# Side-chain substitutions in a minibinder against an ECF sigma factor

A phenylalanine on one of the target's helices lay where both helices of the binder met its surface. The target was an RNA polymerase sigma-70 factor of the ECF subfamily from Balneolaceae, possibly a single domain of it, and the binder had 79 residues. Every structure and binding outcome described here was computed, not measured.

Target sequence: MESATNEERTDRENRWVEEIREGRKEGFEALYRFYYPRLCQFVFRYVKSKATAEDVVHNVFHKVWKNRKGLKANGKLRAYLYTAVRNESFKHLNQRKRDAFAELDDLTFLESREVSPEEEINGKEFKQAVQTAIDKLPDRRRDVFLMSREDHLTYREIAEVLGISIKTVETQISRSLKHLRQELSHFISSEGISI

Starting binder: DDDDEDDEEREEEMRKHWDMIDEAMEALGEAKNSNKKAKKLAIKFFFAFLNYMADGDESMLDEFKELHSEFEAVLEDLK

In silico complex, binder last:
Amino acid sequence: MESATNEERTDRENRWVEEIREGRKEGFEALYRFYYPRLCQFVFRYVKSKATAEDVVHNVFHKVWKNRKGLKANGKLRAYLYTAVRNESFKHLNQRKRDAFAELDDLTFLESREVSPEEEINGKEFKQAVQTAIDKLPDRRRDVFLMSREDHLTYREIAEVLGISIKTVETQISRSLKHLRQELSHFISSEGISI
Amino acid sequence: DDDDEDDEEREEEMRKHWDMIDEAMEALGEAKNSNKKAKKLAIKFFFAFLNYMADGDESMLDEFKELHSEFEAVLEDLK
């Protein structure tokens, strides 16, 4: 899946774009089939609703097809799609924020903290601790980290999606990893592991 | 200044190593209350990755590779 090189992926996506520009639905279907689940997963991290994520992604794909004549085969399709769904996601979040001040029912999330006794570590406990540490990252840093780790965007693509420099992306990634190391350090001492 | 080639190479290594970490964590989560040694080794492997990638310390790469090989051997024995 990620076995294709960035160059190979770019060439394939440029072909899809050219087909879409020509009105050929085969290119659009290929693009949709590949990106729909990926973009839904990405959008879900912002909107926290499967139904809303699907609506966001469908709206973006509808706009891609409707405006296909303006689509460019320039190797930036992935950054374009992620930017589009991110912007659409924030549109929904801002609407929900206004609604929440009138009614607070829909914005309740539970941070899951499954803390077991520490007599024996298991894989689920450590995996959950890693997720909890990621969740504690400041919002912008977490976005950068997850775009790299979960969405497999290149640093250049992340920089484009977020409108920041590549150096800022690199710094945020490094700080994220240091944060994880710090937050999880108790597993080293509690398990008697020497590093 | 001319870090673009090195940065892309480190970026690829980060993604590859995250895939290895995710695989290890999944194996740990699916193991039925398995060998305590395997669990400690997976955590050690994860922290070696964090030390290598967070600090850019190339001297940790050999240790990381050695721990990965040891972890895979232990997983094979558990099956």

That phenylalanine, F126, adjoined a nonpolar stretch of the target that included V130, L177, L180 and L184, with R149 and R181 nearby. Each candidate was made from, and compared with, the best design so far, called the reference. Substitutions always refer to binder residues.

## The hydrophobic face and its borders

With I43->L and F47->D, predicted affinity was lower. On binder helix 2, I43 had rested against the target's F126, F187 and I193, and F47 against R181, L184 and I188. The candidate could not be placed reliably. A carboxylate among nonpolar groups was a plausible liability, although the two substitutions were not separated.

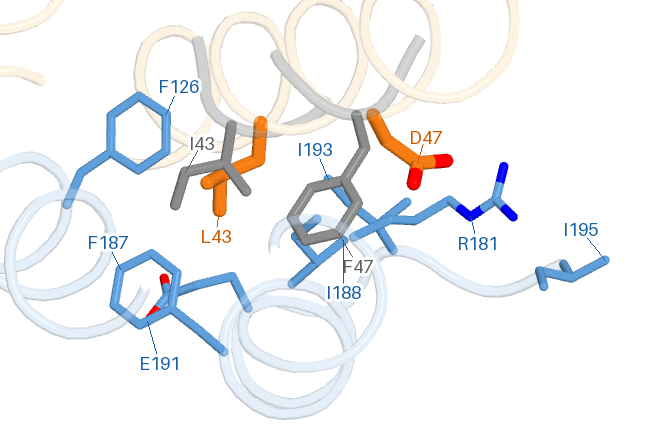
I43->L and F47->D near target F126, R181, F187 and I188, with old side chains gray, new ones orange and target residues blue. The close-ups each come from a single predicted structure, whose polar contacts are dashed; only those that persist from model to model count as bonds in the text.

M25->S with A54->W was expected to give a much weaker binder. M25, on helix 1, had covered target F126 and K127, while A54, on helix 2, had sat against L177 and K178, its backbone hydrogen-bonded to S174. The binding geometry was again uncertain. Serine may have left a gap, or tryptophan may have been too bulky.

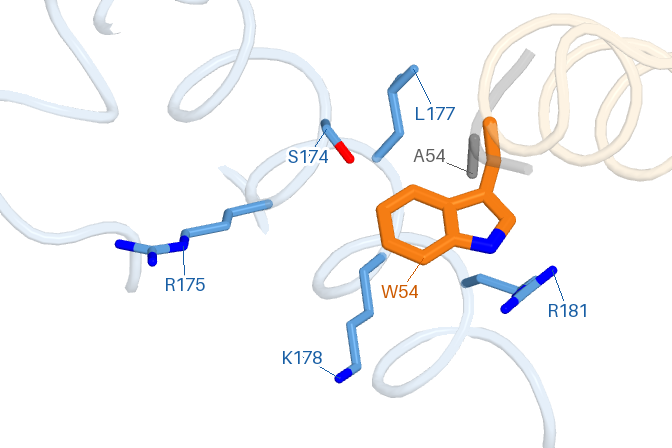
A54->W beside target S174, L177, K178 and R181.

The helix 2 pair K40->R and I43->H was predicted to destabilize the complex. R40 lost the lysine's contact with target I193, and H43 kept F126 but no longer reached F187 or I193. Reduced nonpolar coverage apparently outweighed a new salt bridge between binder D55 and target K178.

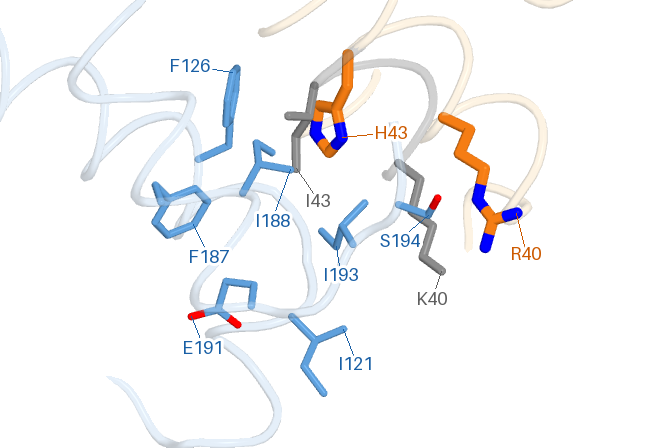
I43->H and K40->R near target F126, F187 and I193.

## The polar rim

D55->N lowered predicted affinity. This helix 2 aspartate had formed a salt bridge with target R181, which asparagine only grazed, and the backbone hydrogen bond from binder A54 to S174 also disappeared. Because the two side chains are similar in size, the missing charge was the likely cause.

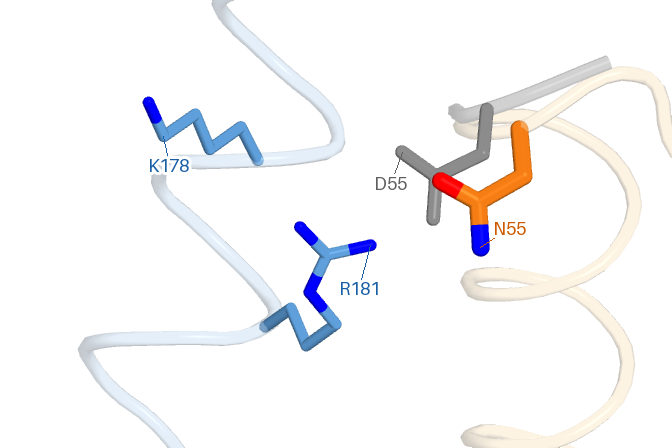
D55->N beside target K178 and R181.

M14->K with G29->A left predicted affinity essentially unchanged. On helix 1, M14 had only brushed target Y155, I173 and L177, and lysine made no lasting contact. In the loop, A29 remained marginal to G123 and K124 and also skimmed K127. Binder L28 gained contact with F126, without evident benefit.

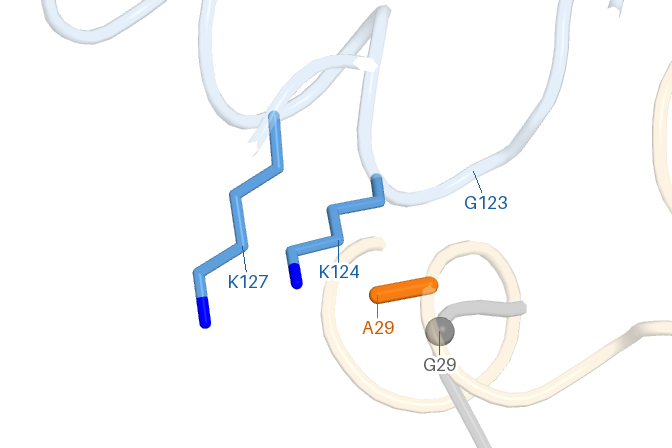
G29->A near target G123, K124 and K127.

D7->E, early in helix 1, was predicted neither to stabilize nor to destabilize the complex. The aspartate had no persistent partner. The longer glutamate approached target E170, but solvent may have screened the like charges.

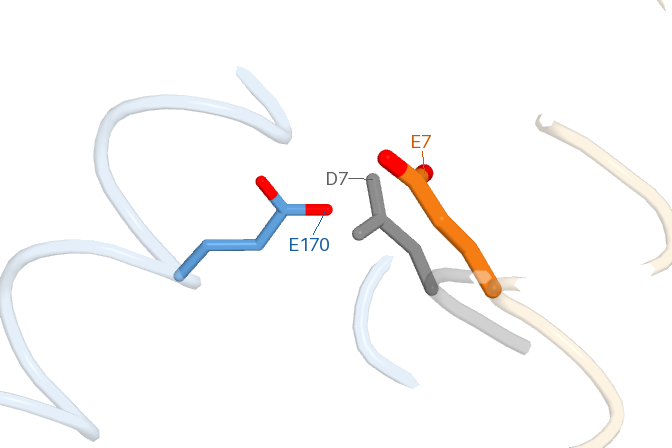
D7->E near target E170.

Combining D7->N with E11->L gave a binder of about the same expected strength. N7 met target Y155 and hydrogen-bonded to E170. L11, also on helix 1, kept T154 and Y155 and added S148, but lost the glutamate's hydrogen bond to the Y155 backbone. Binder E8 reached T154, and R15 bonded to the backbones of S148 and L153. Gains and losses may have cancelled.

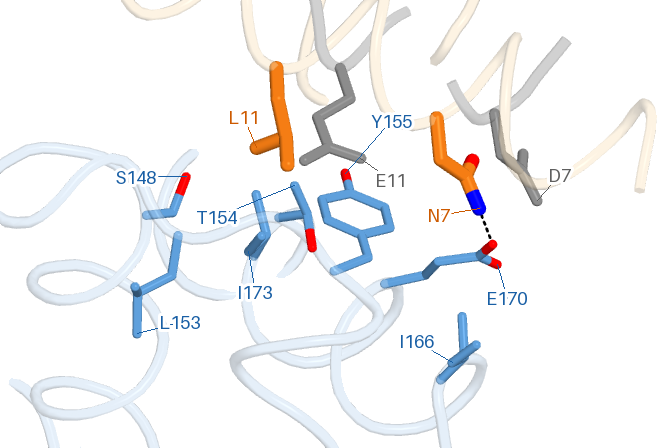
E11->L and D7->N near target S148, T154, Y155 and E170.

A weaker binder was expected from D55->H. Histidine, largely neutral, made only glancing contact with target R181 in place of the salt bridge. As with asparagine, the result suggested that this position needed a negative charge.

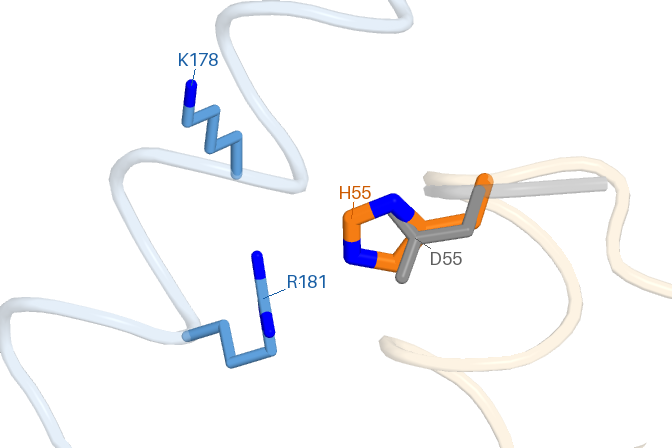
D55->H beside target K178 and R181.

E8->N on helix 1 and K36->I on helix 2 had little effect on predicted affinity. Neither position engaged the target consistently before or after substitution, which probably explained the tolerance.

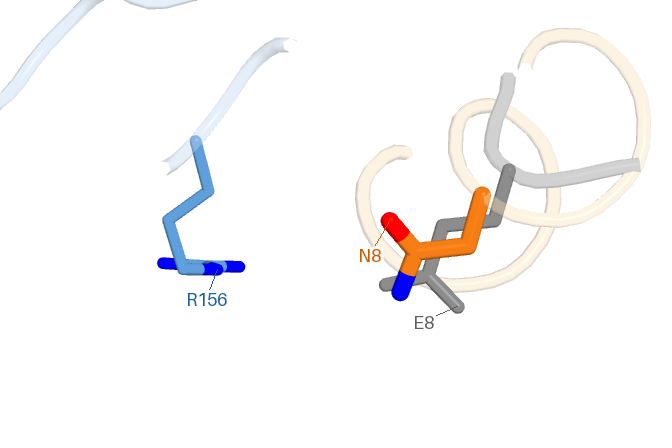
E8->N near target R156.

## The two helices and the central surface

K39->L was predicted to stabilize the complex, and the candidate became the reference. This helix 2 lysine had formed a salt bridge with target E120, hydrogen-bonded to the I121 backbone and touched I121 and N122. Leucine kept only N122, while binder S34 gained contact with N122 and M53 with L177. The local contacts did not readily explain the gain, although leucine is easier to shield from water than lysine and may have let the helix settle better.

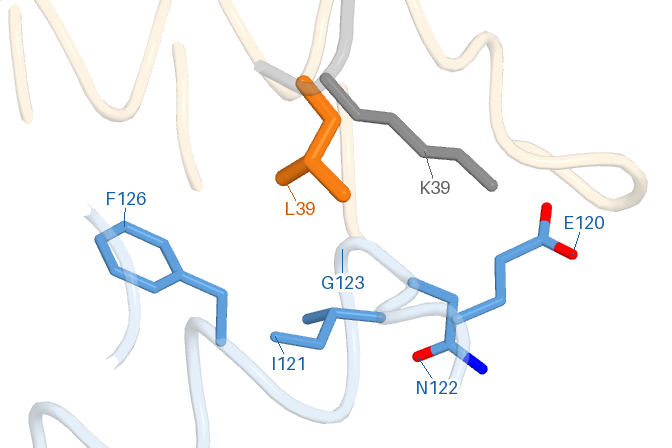
K39->L beside target E120, I121 and N122.

With R15->W and A54->V, predicted affinity was higher, and both were carried forward. On helix 1, R15 had touched target H152, whereas tryptophan lay against F145, S148 and R149 and hydrogen-bonded to S148. V54 retained L177 and K178 and added R181. The binder shifted, bringing its W18 to V130, M25 to G123 and D19 into a salt bridge with R149, while S34 left N122. Both new side chains plausibly buried more surface, but their contributions could not be separated.

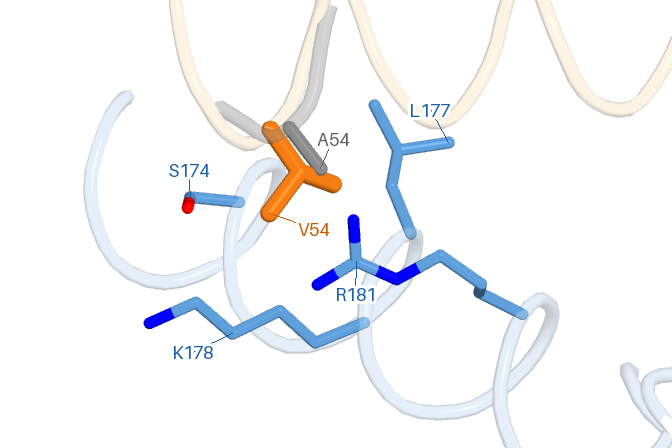
A54->V beside target L177, K178 and R181.

The helix 1 pair W18->F and I21->M was expected to make a stronger binder and became the new reference. F18 kept the tryptophan's contacts with target V130, F145, R149 and L180. M21 reached F126, which isoleucine had not engaged. Binder F46 lost V130 and L184, K40 lost E191, and E5 approached the similarly charged target E7. The smaller ring, the methionine's longer reach, or both may have outweighed these costs.

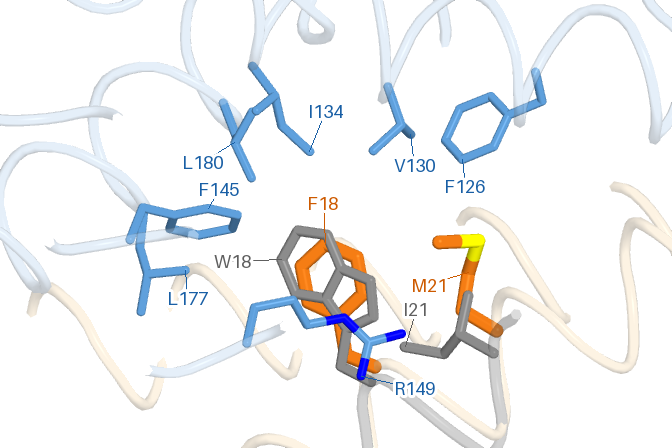
W18->F and I21->M among target F126, V130, F145, R149 and L180.

## Helix 1 and the adjoining loop

D7->E with E13->R left the predicted stability of the complex about the same. Neither original residue had a regular partner on the target. Binder E7 again came near target E170, and R13 remained unengaged, so the charge reversal presumably mattered little.

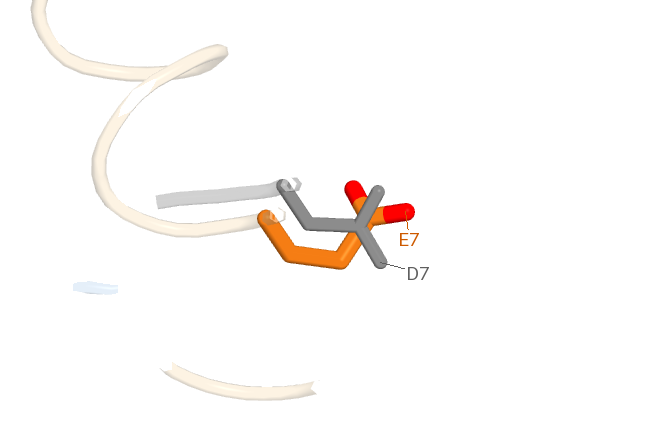
D7->E, with no target residue close enough to be drawn.

D7->E alone likewise made no appreciable difference to predicted affinity. The unpaired aspartate once more became a glutamate near target E170, consistent with a peripheral, tolerant position.

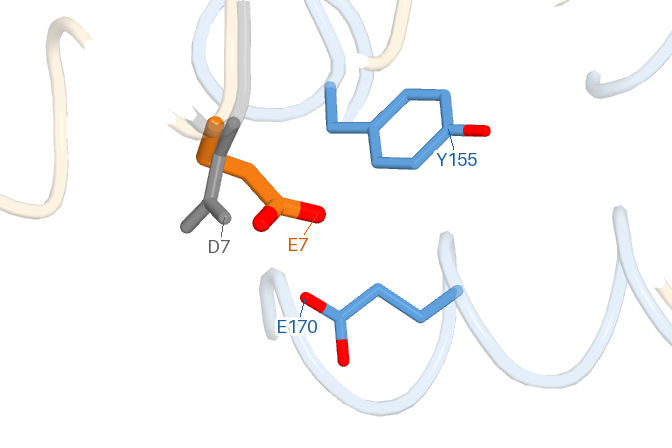
D7->E near target Y155 and E170.

E12->S with F18->P was predicted to destabilize the complex greatly. Serine lost a faint contact with target N6, and proline lost all of the ring's contacts with V130, F145, R149 and L180. The binder moved: its E11 paired with R156 in place of D4, M14 met E170, L28 met F126, and E8 lost a hydrogen bond to N6. Proline was the likelier cause, since it both removes the ring and tends to disrupt a helix.

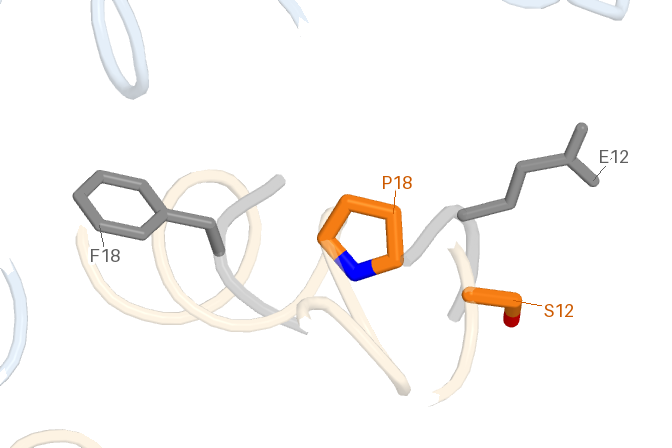
F18->P and E12->S, with the old binder laid onto the new pose and no target residue close enough to be drawn.

Predicted affinity was lower after K32->Y. In the reference, this loop lysine hydrogen-bonded to the backbone of target E120 and formed a salt bridge with E125. Tyrosine instead lay against G123, F126 and K127, and the binder shifted. Its M14 gained Y155 and I166 and its M21 gained R149, but the D4 salt bridge to R156 and the E8 hydrogen bond to N6 were lost. The added packing apparently did not replace these polar interactions.

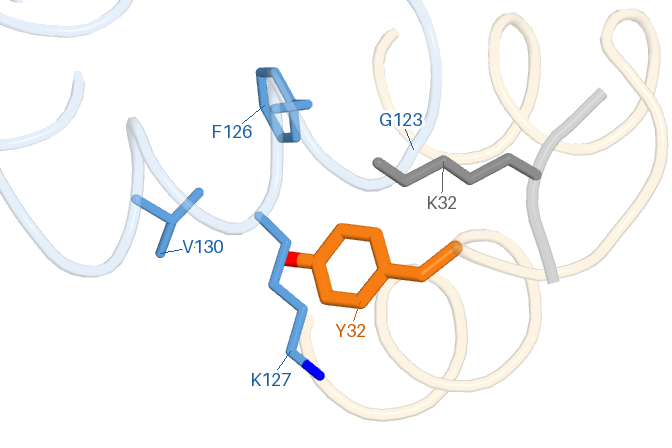
K32->Y near target G123, F126 and K127, with the old binder laid onto the new pose.

E11->Y with F18->L was expected to yield a much weaker binder. Y11 still touched target Y155 but lost the hydrogen bond to its backbone. L18 retained R149 and gave up V130, F145 and L180. Binder E8 replaced D4 as the partner of R156, M14 lost I173, and K40 and F46 regained E191 and V130, respectively. Because an earlier candidate had tolerated losing the E11 hydrogen bond, an underfilled pocket at position 18 was the more probable, though unproven, explanation.

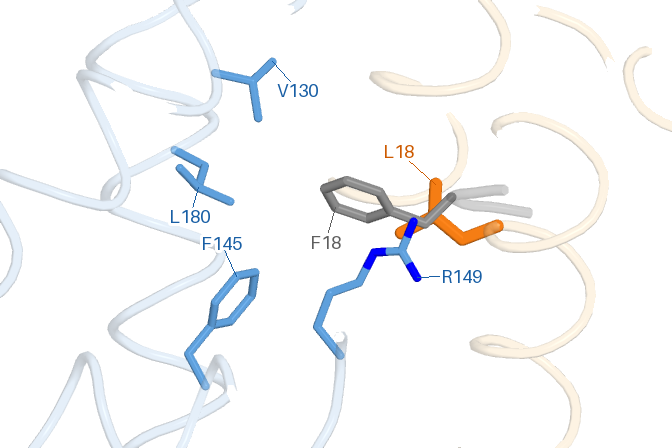
F18->L among target V130, F145, R149 and L180.

## The interface as a whole

The best design carried R15->W, W18->F, I21->M, K39->L and A54->V. Its predicted affinity was much higher than that of the starting binder, and its interface was modelled with confidence.

Final binder: DDDDEDDEEREEEMWKHFDMMDEAMEALGEAKNSNKKALKLAIKFFFAFLNYMVDGDESMLDEFKELHSEFEAVLEDLK

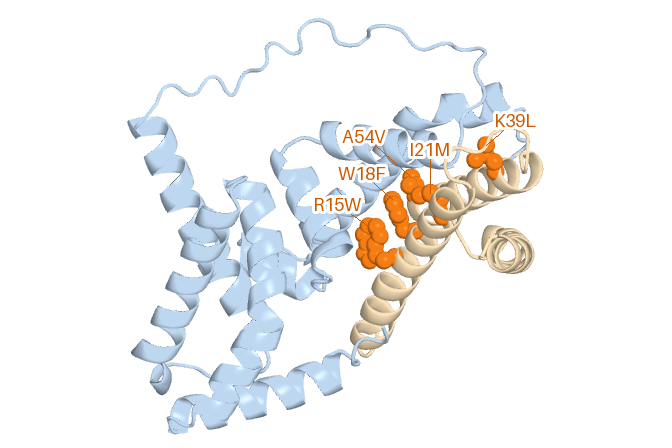
The whole final complex, with the target pale blue, the binder pale orange and side chains that differ from the start as orange spheres.

The predictions favored a broad nonpolar face across both helices. On helix 1, this meant aromatic rings at binder positions 15 and 18, around target F145 and R149, and methionines at 21 and 25 against F126. On helix 2, it meant leucine at 39 by the target's I121 and N122, hydrophobic I43, F46, F47 and L50 along the surface from F126 to L177, and a compact valine at 54. Apart from L39, the support for these choices came from paired substitutions or modelled contacts.

At the rim, the predictions favored a negative charge at 55 facing target R181 and lysine at 32 facing E125, while binder D19 and D22 paired with R149. Positions 7, 8, 13 and 36 tolerated the changes tried. The changes to avoid were neutralizing D55, replacing K32 with tyrosine and, on the evidence of pairs, removing the ring at 18, putting polar residues at 25, 43 or 47, or crowding 54 with tryptophan.